A tyrosine on a helix, with a glutamate and a lysine one turn to either side, is the landmark of this site on the RutC family protein BUsg_359 from Buchnera aphidicola subsp. Schizaphis graminum. The binder is an antibody Fv.

Target sequence: MNVIVNTENAPKPIGPYSQAIKNENFLIISGQIPIDVKSGKIPNNISEQTYIVLKNIKSIIIASKYTIQDIIKITVFTTNLEKIHIINEIYEKFFIDNKSSFPTRSCIEVQKLPKNVKIEMEAMAFKK

Starting design: VH: QVQLQESGPGLVKPSQTLSLTCSFSGFSLAEPNYIVGWIRQPSGKGLEWLAYIISTDFAFYNPSLKSRLTISKDTSKNQVSLKITSVTAADTAVYFCARVENDNLLYWGQGTLVTVSS VL: DIQMTQSTSSLSASVGDRVTITCRASQRINKNLAWYQQKPGKAVKLLIYYASKLQSGVPSRFSGSGSGTDYTLTISSLQQEDFATYFCQQNNRLPLTFGQGTKLEIK

A model of the two together, with the target as the first chain:
């Protein structure tokens, strides 16, 4: 049974998709862009964008009654892969601060992302 | 017009805590687009990055000083602060705050001299 | 940590001269390099970012180049206001690190 997850603590969908779907032990989270929920603004630093994307994923994880440790896959889309080491600094600290090992990951450079953001991430989580 | 201004104690004794404040005009720390950092420069020497703050709970520190550094935001006062514990003469420097824009240190304060001396 | 080396600490030049300042990183930094100008009593200015992009409001006589580990700042025709200290800085990895600086003095 698919259960649609929708929390006010993450950005509302800007198109025809759900924030996340929970089915049995799996949670699949749609690609998050770095919209700050409180202000509705998108910062211009890739460091802050990376942080906000991860924060938005965390909000959906919590609303789904999962934990960051339950994340098994992250896919990173960026318009600038030459910033990968700074992206990794933010990413690494986020998982360490949440007392989590690192999920599996793909990271690719794309030409454009919605709202002209520099980074987007999707996530898959699993728990028994 | 974006402006940053450092303030600090001028003189601090060894083993004490150095406290610095960066005050802002022309932008608000309540908005998400503003990473603020601290950089220092000992007399006649190069620049050393100390810390960034992205949010109240999310900051980065230079590992060489990490256990002694604390950076914080006070959005109600529109200020960022830096504390350095257990100071020595090696901490004597001009201290700058700066705002990051498009991943670069774009707007700098003019700096404040702190001397660590008995 | 990535070490940034500016091999020349001081350089003398005359108004109208072409000046080149070099900066070497201890490892590849993917053009994640900025150049700053520092004058006594003035706020530090960003000149060049991403190795070669000119910051808004900076005169076009300033240019940057380089890739990998080797980067240069060039001033094509020195003006009186260009006598200052110049620093390179990498933002490829934390901690952010700066070169030691190159002081450009009037000959």
């Amino acid at each position: 049974m698919n259960v649609i997850v929708n929390t006010e603590n993450a950005p509302k969908p800007i198109g025809p998709y759900s924030q996340a779907i929970k089915n049995e032990n799996f949670l699949i989270i749609s690609g998050q862009i770095p919209i700050d929920v409180k202000s509705g603004k998108i910062p211009n630093n890739i460091s802050e964008q990376t942080y906000i994307v991860l924060k938005n994923i965390k909000s959906i994880i919590i609303a789904s009654k999962y934990t960051i440790q339950d994340i098994i896959k992250i896919t990173v889309f960026t318009t600038n892969l030459e910033k990968i080491h700074i992206i990794n600094e933010i990413y690494e600290k986020f998982f360490i601060d949440n007392k989590s090992s690192f999920p599996t990951r793909s990271c690719i450079e794309v030409q454009k992302l919605p709202k002209n953001v520099k980074i987007e991430m999707e996530a898959m989580a699993f728990k028994k | 017009q974006v402006q940053l201004q450092e303030s600090g104690p001028g003189l601090v004794k060894p083993s004490q805590t150095l406290s610095l404040t960066c005050s802002f005009s022309g932008f608000s720390l309540a908005e998400p687009n503003y990473i603020v950092g601290w950089i220092r420069q000992p007399s006649g020497k190069g620049l050393e990055w100390l810390a960034y703050i992205i949010s109240t709970d999310f900051a980065f520190y230079n590992p060489s000083l990490k256990s002694r550094l604390t950076i914080s935001k006070d959005t109600s006062k529109n200020q960022v602060s830096l504390k350095i514990t257990s100071v020595t003469a090696a901490d004597t420097a001009v201290y700058f705050c700066a705002r990051v824009e498009n991943d670069n240190l774009l707007y700098w304060g003019q700096g404040t001299l702190v001397t660590v001396s008995s | 940590d990535i070490q940034m080396t500016q091999s020349t600490s001081s350089l003398s030049a005359s108004v109208g001269d072409r000046v080149t300042i070099t900066c070497r990183a201890s490892q590849r930094i993917n053009k994640n390099l900025a150049w700053y100008q520092q004058k006594p009593g003035k706020a530090v200015k960003l000149l060049i970012y991403y190795a070669s992009k000119l910051q808004s409001g900076v005169p076009s006589r300033f240019s940057g180049s380089g890739s990998g580990t080797d980067y240069t700042l060039t001033i094509s025709s020195l003006q009186q206001e260009d006598f200052a200290t110049y620093f390179c800085q990498q933002n490829n990895r934390l901690p952010l690190t700066f070169g030691q600086g190159t002081k450009l003095e009037i000959k």

Numbering is sequential along each chain and follows no antibody scheme. All structures and outcomes here are computed, and none has been confirmed by experiment.

At the start, heavy-chain CDR-H2 lies across the target's Tyr51 and a second helix bearing Ile90, while CDR-H1 and CDR-H3 meet the stretch from Asp36 to Glu48. The light-chain loops cover the target from Glu82 to Glu89.

Trial 1. Light-chain Leu94 in CDR-L3 rests against the target's Ile86 and Glu89. What does an aromatic ring do here, as L94F?

Prediction: Computed binding holds level, and the start remains the running best. Phe94 meets the same residues and adds a backbone hydrogen bond to Glu89, so the extra bulk seems to fit without helping.

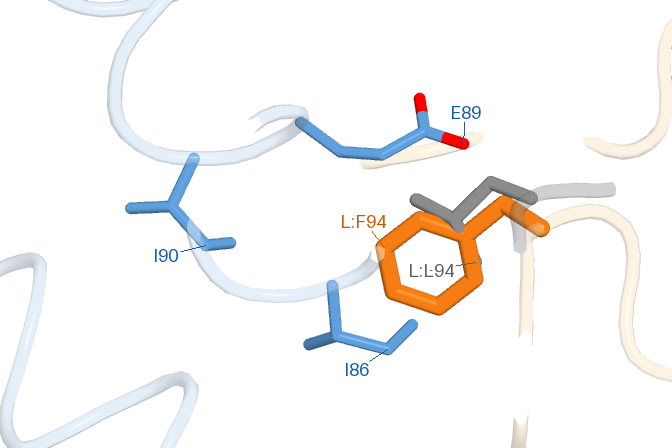
Light-chain L94F near target Ile86, Glu89 and Ile90, with the old side chain gray, the new one orange and target residues blue. Each close-up shows one of several predicted models, with close polar atoms joined by dashes; the text follows the consensus of the predictions, so the two can differ.

Trial 2. Heavy-chain Phe60 in CDR-H2 lies against the target's Glu89, Ile90 and Lys93. How does the larger ring of F60W fare?

Prediction: The variant is a far poorer predicted binder and is dropped. Its modelled placement is too uncertain for contacts to be read. Tryptophan may be too bulky for the space that phenylalanine fills.

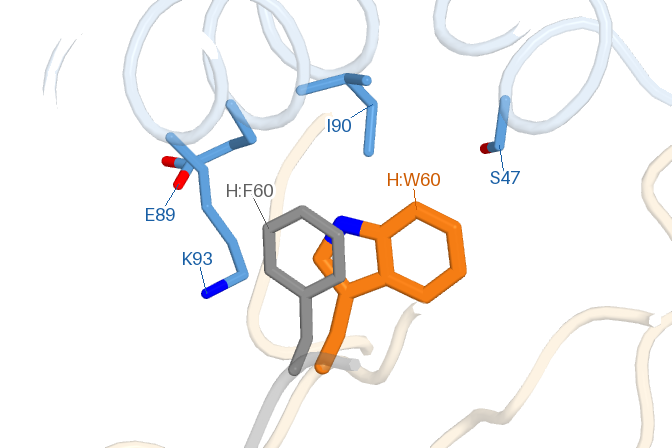
Heavy-chain F60W near target Glu89, Ile90 and Lys93.

Trial 3. Light-chain Asn92 in CDR-L3 only grazes the target's Glu82, His85 and Ile86. What follows from N92S?

Prediction: The mutation is predicted to be tolerated, without benefit, and is not kept. Ser92 still brushes His85 and Ile86, and such a marginal position probably contributes little with either side chain.

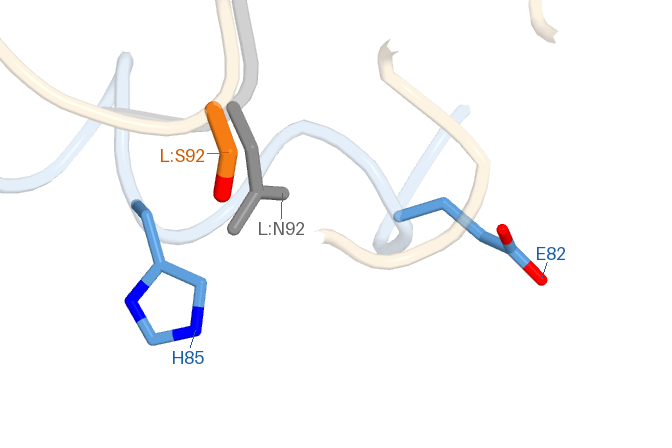
Light-chain N92S beside target Glu82 and His85.

Trial 4. Heavy-chain Glu101 in CDR-H3 leans on the target's Asn44 and hydrogen bonds to it. What happens when E101D shortens the acid by one carbon?

Prediction: Computed binding goes up, making this the running best. Asp101 keeps the hydrogen bond but not the packing, and heavy-chain Asn102 gains a hydrogen bond to the target's Lys118. The loop may settle more comfortably, though the contacts do not clearly explain the gain.

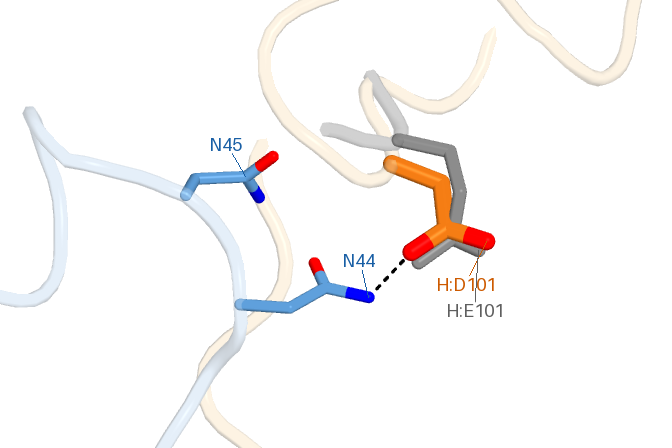
Heavy-chain E101D beside target Asn44 and Asn45.

Trial 5. Heavy-chain Ile54 in CDR-H2 nestles against the target's Ser47, Glu48 and Tyr51. What is the effect of the smaller, polar side chain in I54T?

Prediction: This design comes out far behind in the prediction and is set aside. Thr54 hydrogen bonds to Glu48 and the binder shifts, losing the heavy-chain Glu31 salt bridge to target Lys41 and the heavy-chain Ser55 hydrogen bond to Tyr51. Isoleucine's nonpolar bulk likely seats the loop in a way that a new polar bond cannot.

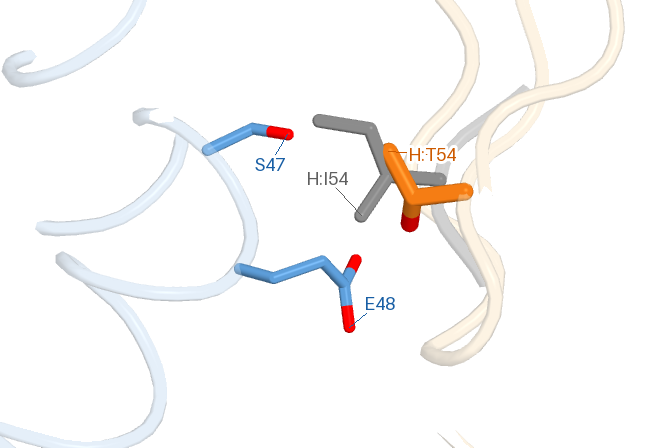
Heavy-chain I54T near target Ser47 and Glu48, with the old binder laid onto the new pose.

Trial 6. Heavy-chain Glu31 in CDR-H1 forms a salt bridge with the target's Lys41. What does removing its charge with E31T do?

Prediction: Computed binding goes down, so Glu31 stays. Thr31 touches the target's Ser39 instead, and heavy-chain Ile54 loses contact with Ser47 and Glu48. A short, neutral side chain cannot replace the charge pair, which plausibly accounts for the loss.

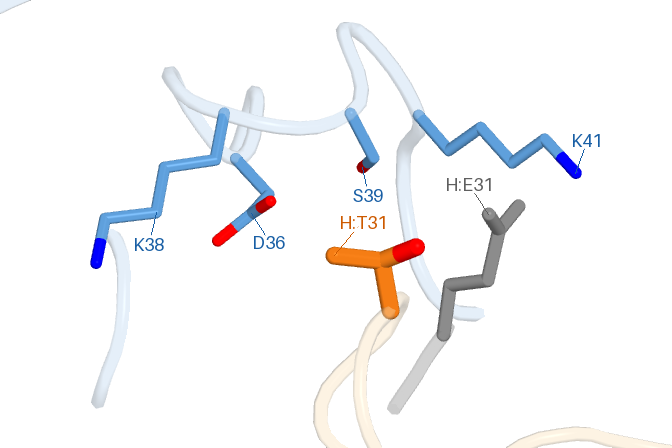
Heavy-chain E31T near target Asp36, Ser39 and Lys41.

Trial 7. Heavy-chain Tyr52 in CDR-H2 scarcely reaches the target's Ser47 and Ile90. How does Y52W compare?

Prediction: The two designs are about even in the prediction, and Tyr52 is retained. Trp52 presses on Ser47, while heavy-chain Ile54 comes away from target Ser47 and Glu48. One contact may simply be traded for another.

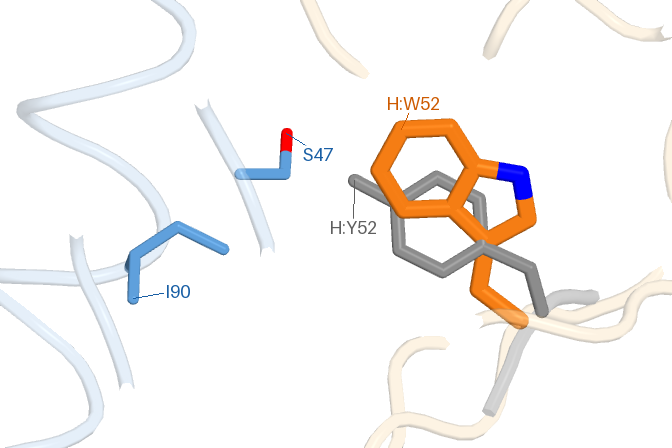
Heavy-chain Y52W beside target Ser47 and Ile90.

Trial 8. Heavy-chain Ile35 in CDR-H1 contacts the target's Asn45 and Glu48, and heavy-chain Ser55 in CDR-H2 touches and hydrogen bonds to Tyr51. What do I35V and S55Q do together?

Prediction: The pair comes out slightly ahead in the prediction, and both mutations join the running best. Val35 keeps only the Glu48 contact, and Gln55 lies against Tyr51 without the hydrogen bond. These contacts offer no obvious reason for a gain, and this trial cannot separate the two mutations.

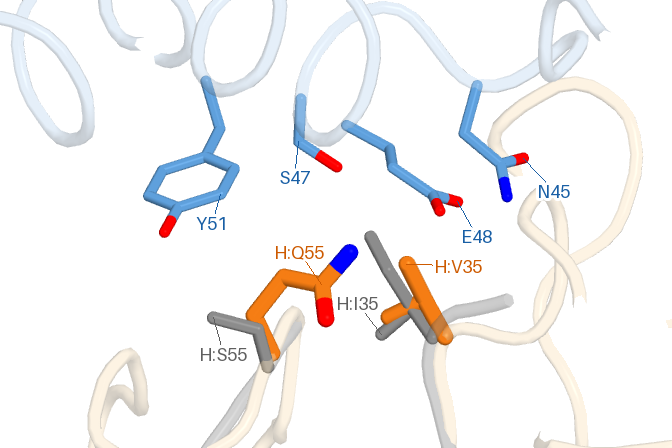
Heavy-chain I35V and S55Q near target Asn45, Glu48 and Tyr51.

Trial 9. Heavy-chain Val35 now sits against the target's Glu48. What if V35I restores isoleucine while Gln55 remains?

Prediction: Computed binding hardly moves, and Val35 stays. Ile35 regains contact with the target's Asn45, while heavy-chain Val100 loses its backbone hydrogen bond to that residue. With valine and isoleucine apparently interchangeable, the previous small gain more likely comes from S55Q.

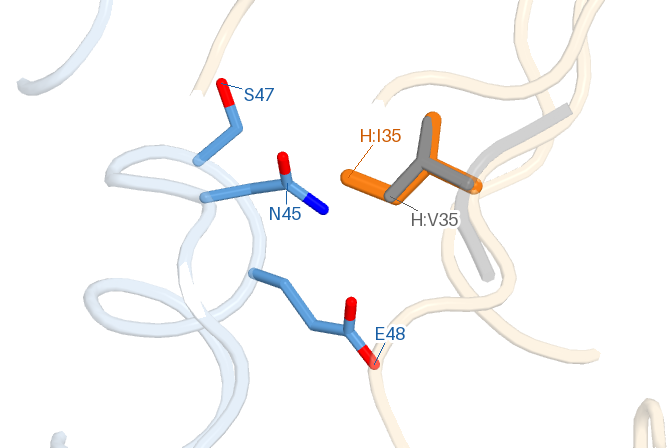
Heavy-chain V35I near target Asn45, Ser47 and Glu48.

Trial 10. Heavy-chain Thr56 in CDR-H2 makes no lasting contact with the target. What does a negative charge bring, as T56D?

Prediction: The result is a slightly better predicted binder and becomes the running best. Asp56 touches and hydrogen bonds to the target's Tyr51 and forms a salt bridge with its Lys55, which also gains a hydrogen bond with heavy-chain Gln55. Pairing an acid with that lysine is the likely benefit.

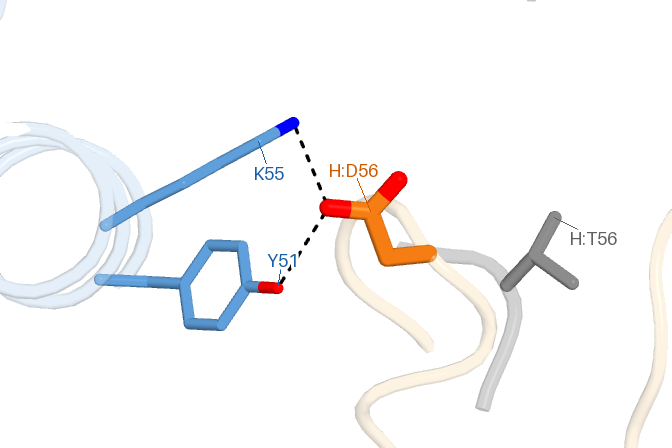
Heavy-chain T56D beside target Tyr51 and Lys55.

Trial 11. Heavy-chain Phe58 in CDR-H2 spans the target's Tyr51, Ile90, Lys93 and Phe94. What happens when F58V removes the ring?

Prediction: The mutation is predicted to be tolerated, with no gain, and is not carried forward. Val58 reaches only Tyr51 and Lys93. The contacts do not explain why the lost packing costs so little, but they show that a well-connected residue can be replaceable.

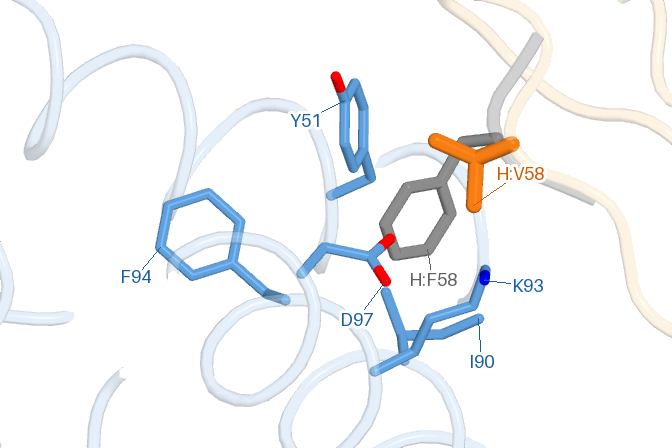
Heavy-chain F58V among target Tyr51, Ile90, Lys93 and Phe94.

Trial 12. In the running best, heavy-chain Asp101 only skims the target's Asn44 and Asn45. How does reversing its charge with D101K play out?

Prediction: Computed binding is essentially unchanged, so Asp101 stays. Lys101 lies along Asn44, and heavy-chain Asn102 loses its hydrogen bond to target Lys118. Since a long, positive residue does as well as aspartate, neither shortness nor that bond readily explains the earlier gain over glutamate.

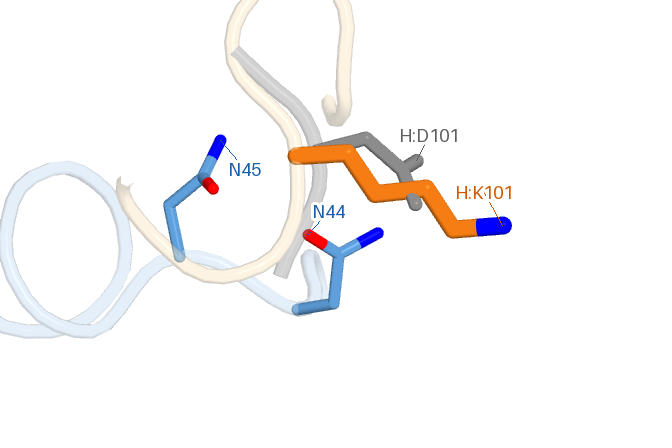
Heavy-chain D101K beside target Asn44 and Asn45.

Trial 13. Heavy-chain Gln55 rests on the target's Tyr51 and hydrogen bonds to its Lys55. What does the shorter side chain of Q55T change?

Prediction: Neither design pulls ahead in the prediction, and Gln55 is kept. Thr55 still touches Tyr51 but makes no bond to Lys55, and heavy-chain Asp56 loses its Tyr51 contacts. The Asp56 salt bridge may therefore matter more than these surrounding bonds.

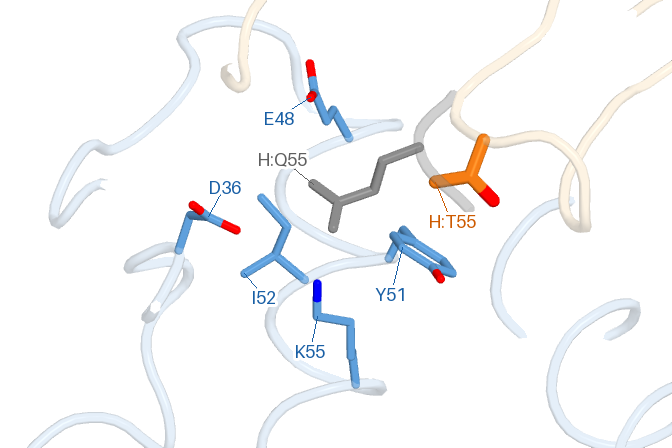
Heavy-chain Q55T near target Glu48, Tyr51 and Lys55.

Trial 14. Heavy-chain Val35 packs against the target's Glu48. What comes of swapping a methyl for a hydroxyl with V35T?

Prediction: The variant is a comparable predicted binder, leaving the running best unchanged. Thr35 hydrogen bonds to Glu48, while heavy-chain Asn33 loses its backbone bond to the same residue, so the effects may cancel.

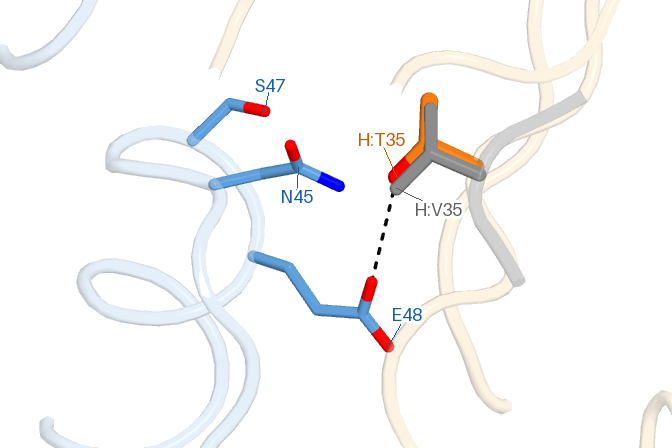
Heavy-chain V35T near target Asn45, Ser47 and Glu48.

Trial 15. Light-chain Leu94 still contacts the target's Ile86 and Glu89. How does a polar amide fare there, as L94N?

Prediction: Computed binding stays about where it is, and Leu94 remains. Asn94 gives up Ile86 but touches Glu89 and hydrogen bonds to it through both backbone and side chain. Polar bonding seems able to stand in for nonpolar packing here.

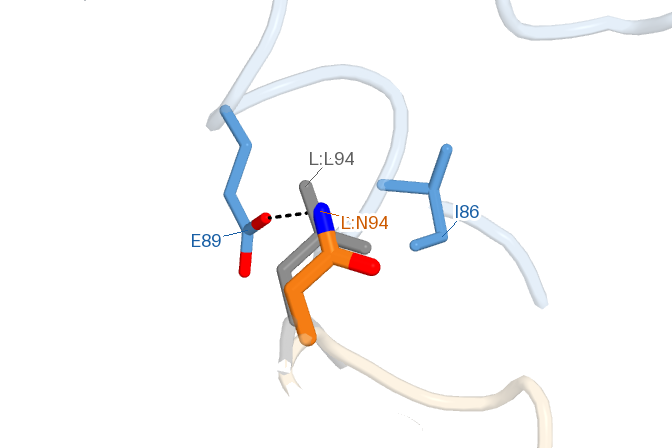
Light-chain L94N beside target Ile86 and Glu89.

The best design overall is that of trial 10, carrying heavy-chain I35V, S55Q, T56D and E101D. It is a far better predicted binder than the start, and its interface is modelled with confidence.

Final design: VH: QVQLQESGPGLVKPSQTLSLTCSFSGFSLAEPNYVVGWIRQPSGKGLEWLAYIIQDDFAFYNPSLKSRLTISKDTSKNQVSLKITSVTAADTAVYFCARVDNDNLLYWGQGTLVTVSS VL: DIQMTQSTSSLSASVGDRVTITCRASQRINKNLAWYQQKPGKAVKLLIYYASKLQSGVPSRFSGSGSGTDYTLTISSLQQEDFATYFCQQNNRLPLTFGQGTKLEIK

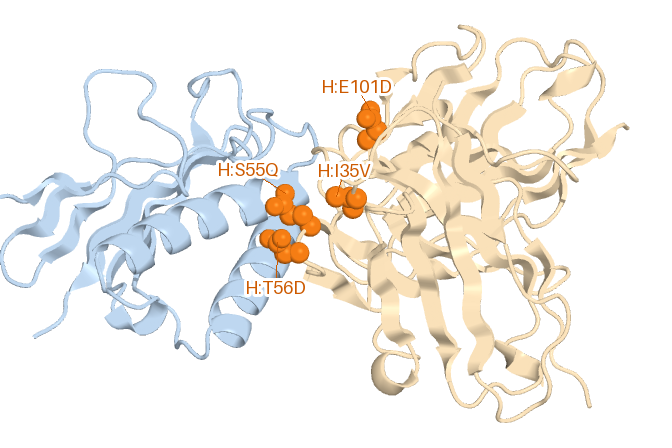
The final complex, with the target pale blue, the binder pale orange and side chains that differ from the start as orange spheres.

Against this target, the predictions favor a closely fitted, nonpolar center in CDR-H2: heavy-chain Ile54 against target Ser47, Glu48 and Tyr51, and heavy-chain Phe60 against target Glu89, Ile90 and Lys93. They also favor acids facing the target's lysines, with heavy-chain Glu31 at Lys41 and, more modestly, Asp56 at Lys55. In CDR-H3, aspartate or lysine is preferred to glutamate at position 101. Nearby heavy-chain Asn102 and Asp103 bond to target Asn45 and Lys118 in the model, though no trial tests them.

There is more freedom at heavy-chain 35 (valine, isoleucine or threonine), 52 (tyrosine or tryptophan), 55 (glutamine or threonine) and 58 (phenylalanine or valine), and at light-chain 92 and 94. The changes to avoid, as far as the predictions go, are all in the heavy chain: enlarging Phe60 to tryptophan, replacing Ile54 with a smaller polar residue, and removing the charge from Glu31.